Mutations in a nanobody designed against a Cytophagales CZB domain-containing protein

The nanobody covered a helical surface of its target, a CZB domain-containing protein from Cytophagales, where a partly hydrophobic patch lay among basic and acidic side chains. All structures and outcomes below were computed, and none was tested experimentally.

Target sequence: MDKIAKQDLIHAKAKHYVFKSKLRAYLEGSTEVSEAILADHNACVLGKWINEVGKVKYDRYTEIAELDTIHQRIHSTAREIIELKKKGEQKAIEAKMTTVNKIGGEIIEKIDELSDRLSEGTI

Starting nanobody: QVQLVETGGGLVQAGGSLRLSCAASGRTFSTYAIAWFRQAPGTEREFVALISYDGDTNYADSVKGRFVISRDNDKNMAYLQMNSLKSEDTAIYYCGASPSFFDDFLRSEETYRYWGQGTQVTVSS

Predicted structure:
């Protein structure tokens, strides 16, 4: 796997962890986290990476489209959590956080699957 | 995917020490959480220790102060130093790994996606 591809995948993982930090801060009461960045996958830094790097450089790999789909799911779940927080439904938030944790791991695994594909296809 | 292999188990007298190793292969797992669970005959797997991807640790009450978990991401290794061993520490020890997103879930066996085959630790009195 060439050095540029390695760097791209490292950046994708790092951007994924930005969502984790922002969601946690929002749930803890931060007023600096906009609901839009949690609810809209296109406003997310990983979403921008998928559209600007992933689909441009790696569109031949089905893992990019799959990553995009999984990434949209985590934002859909975040929208549900935002609504539950407005209603004060703490137990329901905790249940949805289990789902977010699962989807968050799936995103990491999909990036790793792409890394495996690039290593197999590289000279 | 990630393959895990535990080593370092064996027979030891009570009060003794062992160091377990968990070697990962297949890919770098520096962003994965690593945990040790153990299982004695006739019981369910029980949590022993975890280390998150950023180095935070957590221990079962029964092993606090005696066991130390650590990781070496450059070598794709995790370790469990077990000191002051007691007969109730006798079990098969399993290493688990997960790309878990939040640390809140790391004490649960269900969080871990990859498991080694286990290494036997036997503490004689």
């Amino acid at each position: 796997m060439d050095k540029i591809a390695k760097q791209d995948l490292i950046h994708a993982k790092a951007k994924h962890y930005v969502f984790k930090s922002k969601l946690r801060a929002y749930l803890e009461g931060s007023t600096e986290v906009s609901e839009a960045i949690l609810a809209d996958h296109n406003a997310c830094v990983l979403g921008k990476w998928i559209n600007e790097v992933g689909k441009v450089k790696y569109d031949r790999y089905t893992e990019i489209a799959e990553l995009d789909t999984i990434h949209q799911r985590i934002h859909s779940t975040a929208r549900e959590i935002i609504e539950l927080k407005k209603k004060g439904e703490q137990k329901a938030i905790e249940a949805k956080m289990t789902t977010v944790n699962k989807i968050g791991g799936e995103i990491i695994e999909k990036i790793d699957e792409l890394s495996d594909r690039l290593s197999e296809g590289t000279i | 995917q990630v393959q895990l292999v535990e080593t370092g188990g064996g027979l030891v007298q009570a009060g003794g020490s062992l160091r377990l190793s968990c070697a990962a292969s297949g890919r770098t797992f520096s962003t994965y959480a690593i945990a040790w669970f153990r299982q004695a005959p006739g019981t369910e797997r029980e949590f022993v220790a975890l280390i998150s991807y950023d180095g935070d640790t957590n221990y079962a009450d029964s092993v606090k102060g005696r066991f130390v978990i650590s990781r070496d991401n450059d070598k794709n290794m995790a370790y469990l130093q077990m000191n002051s061993l007691k007969s109730e520490d006798t079990a098969i020890y399993y290493c688990g790994a997960s790309p878990s997103f939040f640390d809140d879930f790391l004490r649960s066996e269900e969080t871990y996606r990859y498991w080694g085959q286990g290494t036997q630790v036997t503490v004689s009195s």

Numbering is sequential along each chain, not by an antibody scheme, and residues are the nanobody's unless assigned to the target. Initially, CDR3 laid Pro99, Phe101, Phe102 and Phe105 against the helices, while Arg27 and Tyr32 of CDR1 met acidic residues. Each trial modified the best design so far, the incumbent.

Trial 1. Predicted binding strength for Asp104Asn + Phe105Ile + Arg113Ile was far lower than for the starting design. These CDR3 residues had supplied, respectively, a salt bridge to target Arg24, packing against target Met97, Thr98 and Asn101, and a hydrogen bond to the backbone of target Lys102. The variant could not be placed reliably, possibly because it gave up several interactions at once.

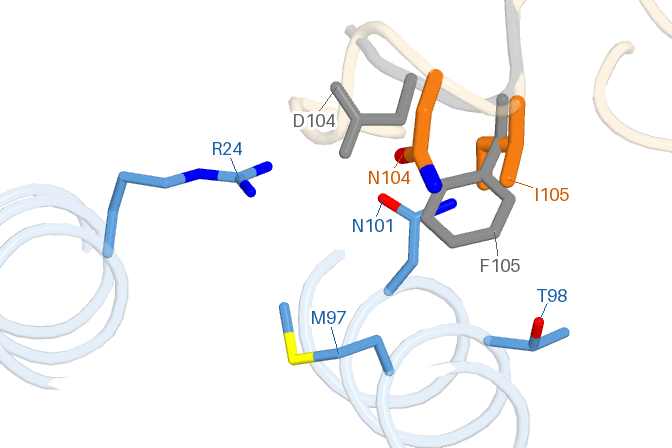
Phe105Ile and Asp104Asn overlaid on the incumbent's pose near target Arg24 and Met97, with old side chains gray, new ones orange and target residues blue. Throughout, dashed lines are the polar contacts of just the one model drawn; a bond that most other predictions lack is treated as absent in the text.

Trial 2. With Thr31Lys + Pro99Val + Phe105Leu + Thr111Ser in place, modelled binding was stronger, and the variant became the incumbent. Lys31 in CDR1 formed a salt bridge with target Asp112, and Ser111 gained a hydrogen bond to target Asn101. Val99 kept proline's contacts with target Gly105, Ile108 and Glu109, while Leu105 retained target Met97 and Asn101. The new polar contacts may have helped, although no mutation was isolated.

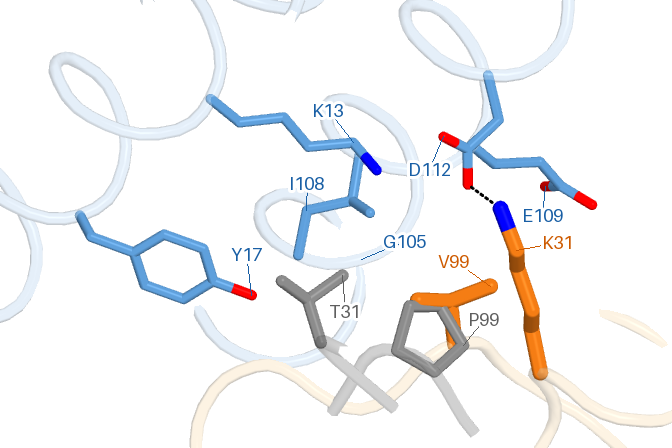
Pro99Val and Thr31Lys near target Ile108, Glu109 and Asp112.

Trial 3. Computed affinity following Tyr32His + Phe102Asn + Leu106Asp + Ser108Arg turned out far lower, with no dependable binding geometry. Tyr32 had hydrogen-bonded to target Glu109, and Phe102 had rested against target Lys20, Arg24, Met97 and Asn101. Asparagine would probably cover their aliphatic portions poorly, though the other mutations may also have contributed.

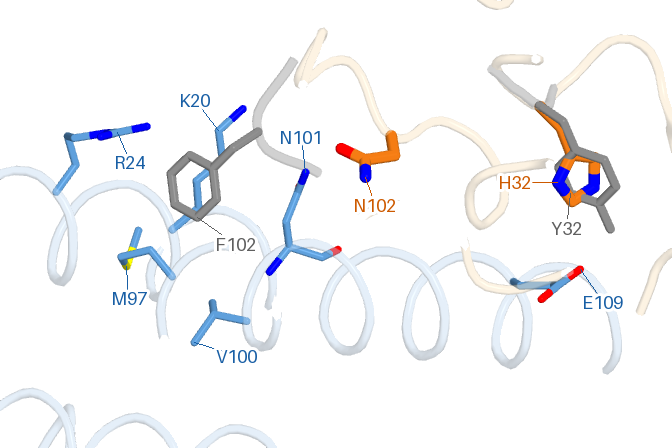
Phe102Asn and Tyr32His overlaid on the incumbent's pose near target Lys20, Met97 and Glu109.

Trial 4. Binding strength for the Glu110Asn variant was predicted to be higher, and the mutation was carried forward. Both side chains only grazed target Thr98 and Lys102, while Phe101 gained packing against target Val100. The contacts at this CDR3 position did not explain the improvement.

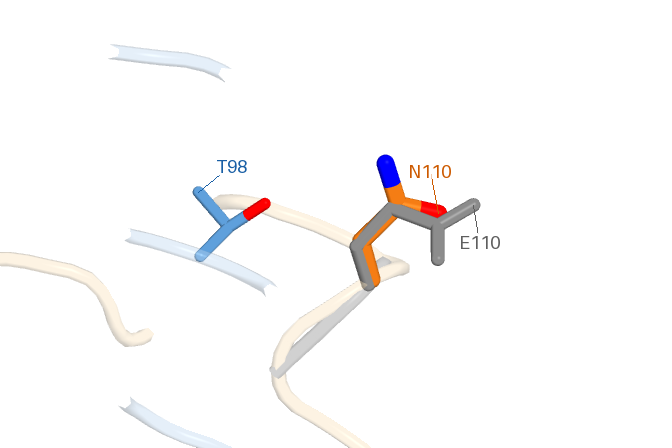
Glu110Asn near target Thr98.

Trial 5. With Val99Thr + Phe101Gln + Phe102Tyr in place, predicted binding was far weaker, and no reliable complex emerged. Phe101 had occupied a pocket formed by target His16, Tyr17, Phe19, Lys20, Val100, Asn101 and Gly104. All three mutations added polar groups at packing positions, where burial was probably costly.

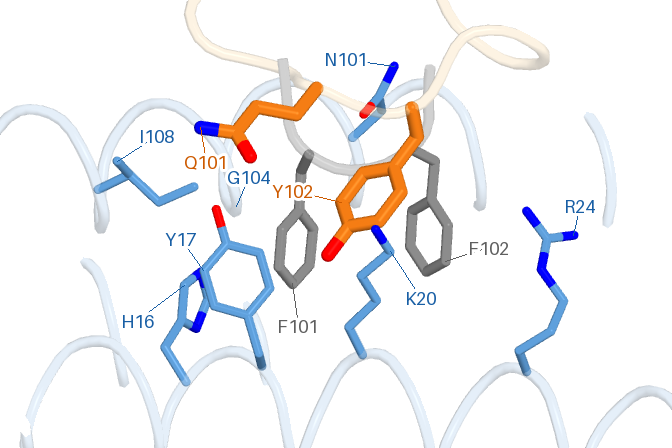
Phe101Gln and Phe102Tyr overlaid on the incumbent's pose near target His16, Tyr17 and Arg24.

Trial 6. Modelled affinity following Phe101Pro + Leu105Pro + Ser111Arg was far lower, and the nanobody's placement became uncertain. The pocket-filling ring, the leucine against target Met97 and the hydroxyl bonded to target Asn101 were all removed. Two prolines may also have distorted CDR3.

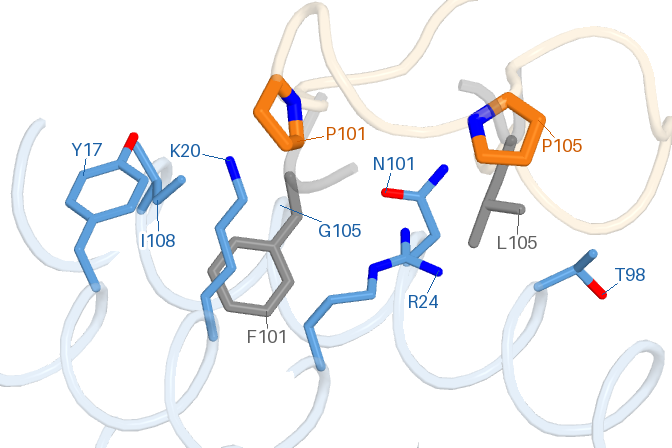
Phe101Pro and Leu105Pro overlaid on the incumbent's pose near target Tyr17, Lys20 and Asn101.

Trial 7. Computed binding strength for Tyr32Asn + Ser100Tyr + Ser108Phe was lower than for the incumbent. The shorter Asn32 lost tyrosine's hydrogen bond and packing with target Glu109, a plausible cause. The new rings offered little in return: Tyr100 remained marginal to the interface, and Phe108 met target Thr98 as serine had.

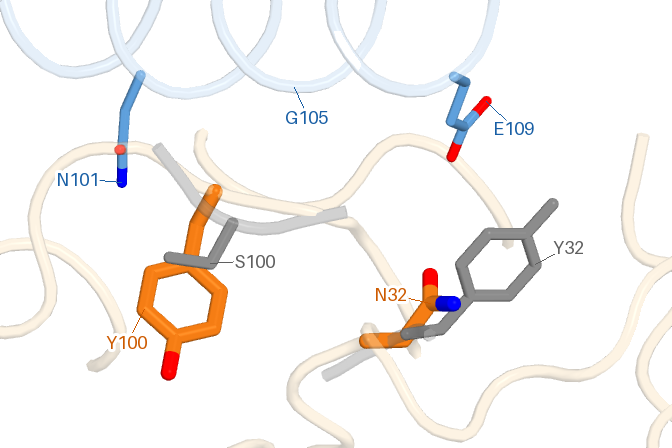
Ser100Tyr and Tyr32Asn near target Asn101, Gly105 and Glu109.

Trial 8. With Leu105Ala alone, binding was predicted to be far weaker. Alanine touched target Thr98 and Asn101 but no longer reached target Met97, suggesting that this position needed a hydrophobic side chain long enough to meet the methionine.

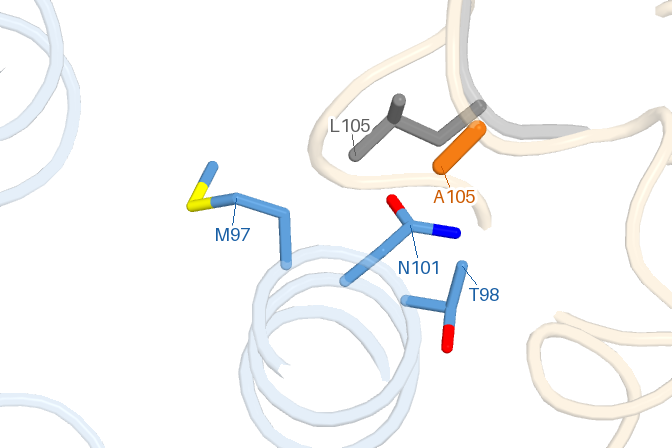
Leu105Ala near target Met97, Thr98 and Asn101.

Trial 9. Predicted affinity following Val99Ala + Phe101Trp + Arg113Gln turned out far lower, without a trustworthy pose. Arg113 had formed salt bridges with target Glu106 and Glu109, which neutral glutamine could not replace. Shrinking Val99 and enlarging the pocket residue may also have spoiled the fit.

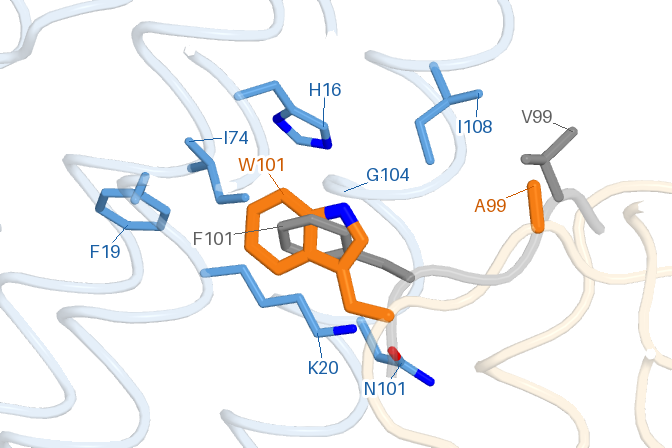
Phe101Trp and Val99Ala near target His16, Phe19 and Ile108.

Trial 10. Modelled binding strength for Thr57Ile + Phe101Trp + Ser108Asn + Ser111Thr fell far below the incumbent's. Trp101 reached target Ile74 and Ile108 and hydrogen-bonded to target His16, but Thr111 lost serine's bond to target Asn101. Asn108 still met target Thr98, and position 57 in CDR2 made no lasting contact. The larger ring may have strained the pocket despite its added contacts, but its effect was not isolated.

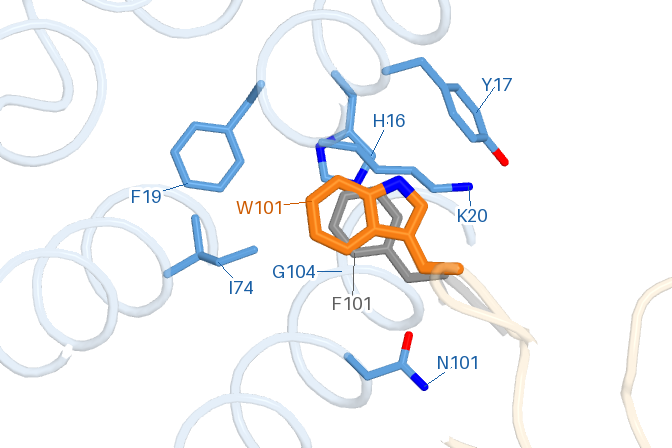
Phe101Trp among target His16, Tyr17, Phe19 and Ile74.

Trial 11. With Phe101Ser + Phe102Ala + Asp104Glu in place, computed binding was far weaker, and the complex was poorly defined. Removing both rings probably emptied the center of the interface. Glu104 preserved the charge that had paired with target Arg24, though on a longer side chain.

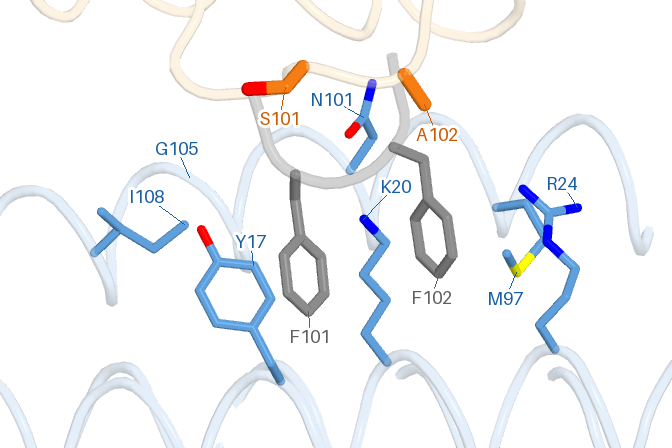
Phe101Ser and Phe102Ala overlaid on the incumbent's pose near target Tyr17, Lys20 and Met97.

Trial 12. Expected affinity following Phe102Arg + Leu105Tyr + Leu106Gly was far lower, with no reliable placement. Arginine would bring positive charge beside target Lys20 and Arg24, where phenylalanine had packed. Tyr105 may have fitted poorly against target Met97, and Gly106 may have loosened the loop.

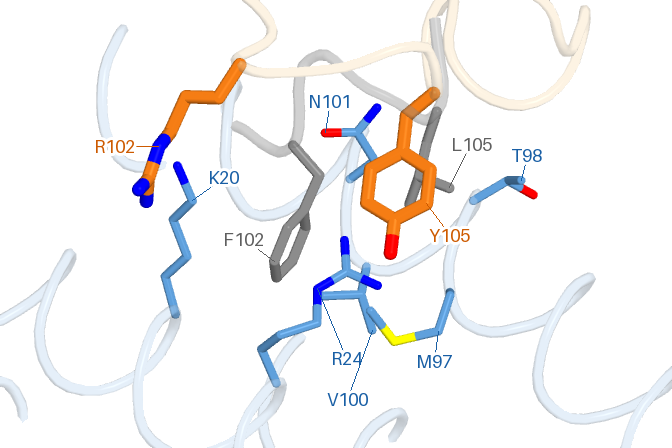
Phe102Arg and Leu105Tyr overlaid on the incumbent's pose near target Lys20, Arg24 and Met97.

Trial 13. Predicted binding strength for the Ser108His variant seemed level with that of the incumbent, which was retained. Histidine lay against target Thr98 just as serine had. A new salt bridge between Arg27 and target Glu113 brought no evident benefit.

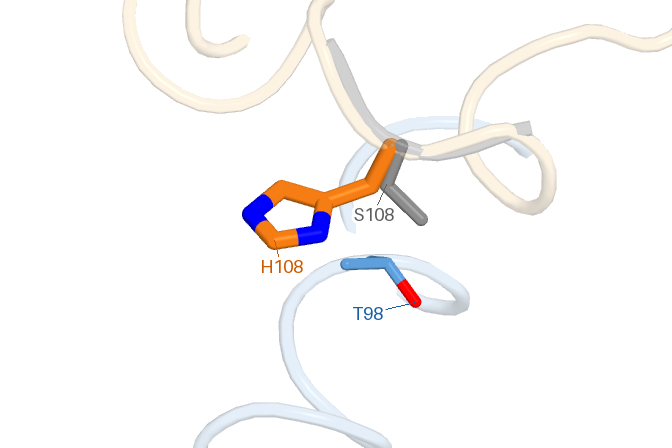
Ser108His beside target Thr98.

Trial 14. With Phe102Val in place, modelled binding was far weaker, and no convincing pose remained. This single mutation suggested that hydrophobicity alone was insufficient: a short, branched side chain probably could not span target Lys20, Arg24 and Met97 as the ring had.

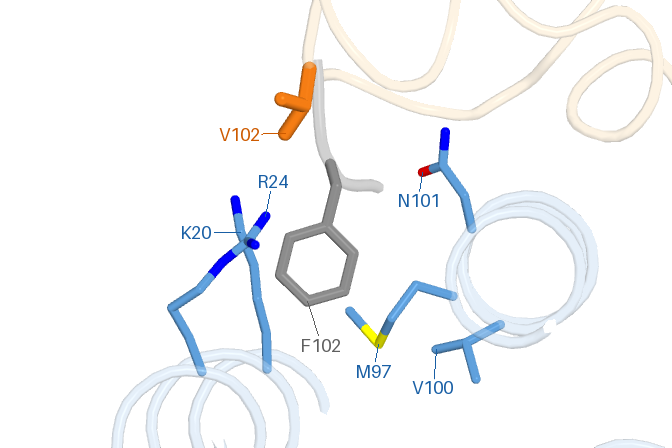
Phe102Val overlaid on the incumbent's pose near target Lys20, Arg24 and Met97.

Trial 15. Computed affinity following Ser100Asp turned out lower. Neither residue made much contact, but neighboring Phe101 lost its packing with target Phe19 and Val100 and its backbone hydrogen bond to target Asn101. Aspartate may therefore have acted indirectly, by unseating the ring.

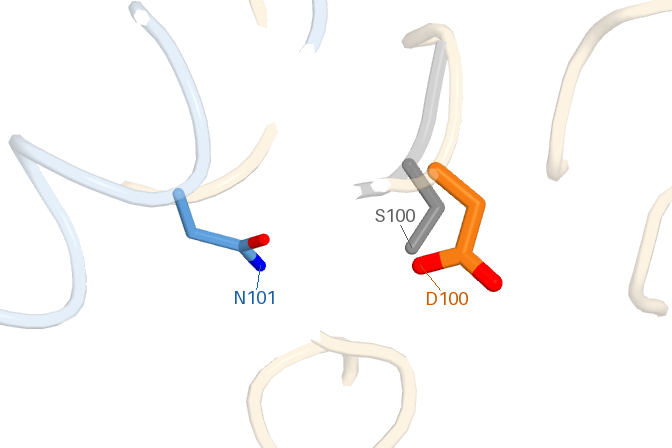
Ser100Asp near target Asn101.

Trial 16. Binding strength for Phe29Ile + Ser108His + Arg113Lys was predicted to be higher, and all three mutations were kept. Ile29 in CDR1, like phenylalanine, made no lasting target contact, and His108, neutral alone in trial 13, met target Thr98. Lys113 kept the salt bridge to target Glu109 but lost that to target Glu106. These contacts left the gain unexplained.

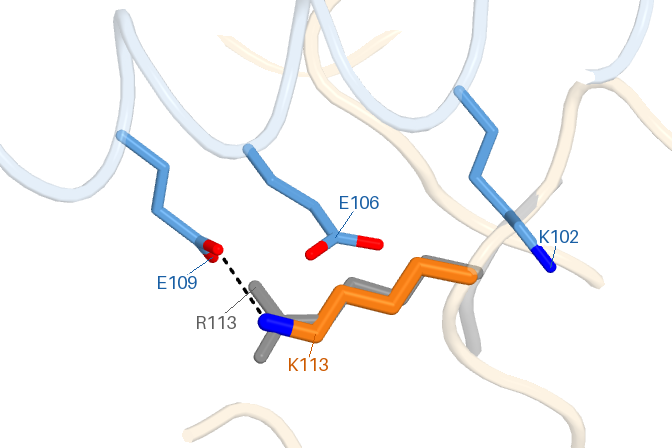
Arg113Lys near target Lys102, Glu106 and Glu109.

Trial 17. With Asp56Glu + Val99Leu + Leu105Phe + Ser111Asn in place, predicted binding was far weaker, and the pose was uncertain. Leu99 may have crowded target Gly105, and Asn111 may have disrupted the hydrogen bond to target Asn101. Asp56 in CDR2 had made no steady contact, and Phe105 had been accommodated in the starting design.

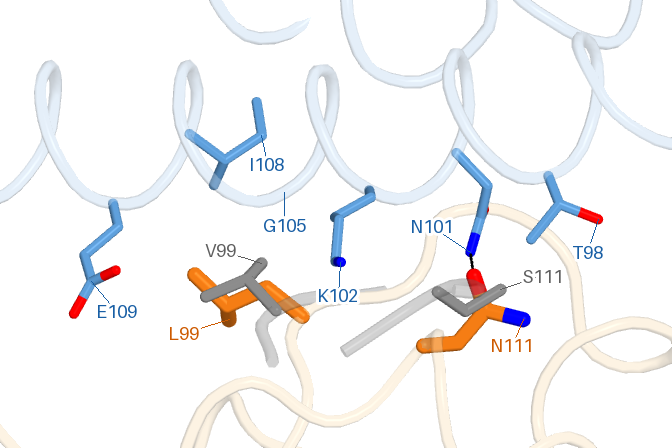
Val99Leu and Ser111Asn near target Asn101, Gly105 and Ile108.

The best design came from trial 16 and was predicted to bind far more strongly than the start, with a confidently modelled interface. It carried Phe29Ile + Thr31Lys + Pro99Val + Phe105Leu + Ser108His + Glu110Asn + Thr111Ser + Arg113Lys.

Final nanobody: QVQLVETGGGLVQAGGSLRLSCAASGRTISKYAIAWFRQAPGTEREFVALISYDGDTNYADSVKGRFVISRDNDKNMAYLQMNSLKSEDTAIYYCGASVSFFDDLLRHENSYKYWGQGTQVTVSS

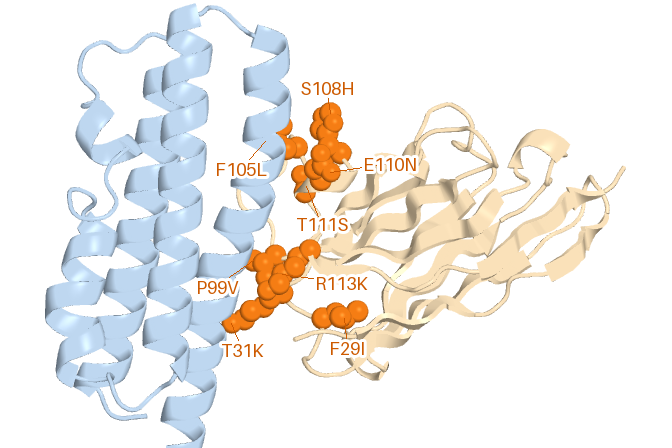
The final complex, with the target pale blue, the nanobody pale orange and side chains that differ from the start as orange spheres.

Overall, the predictions favored a hydrophobic CDR3 core: Phe101 in the pocket beside target His16 and Phe19, Phe102 across target Lys20, Arg24 and Met97, a compact Val99, and a side chain at 105, such as leucine, that reached target Met97. Around it, the preferred designs paired Asp104 with target Arg24 and Ser111 with target Asn101. They met the target's acidic Glu109, Asp112 and Asp116 with tyrosines at 32 and 114 and basic residues at 27, 31 and 113. Position 108 accepted serine or histidine. Single mutations argued against shrinking residues 102 or 105 and against aspartate at 100, while every combination that replaced Phe101, even with tryptophan, was predicted to bind far more weakly.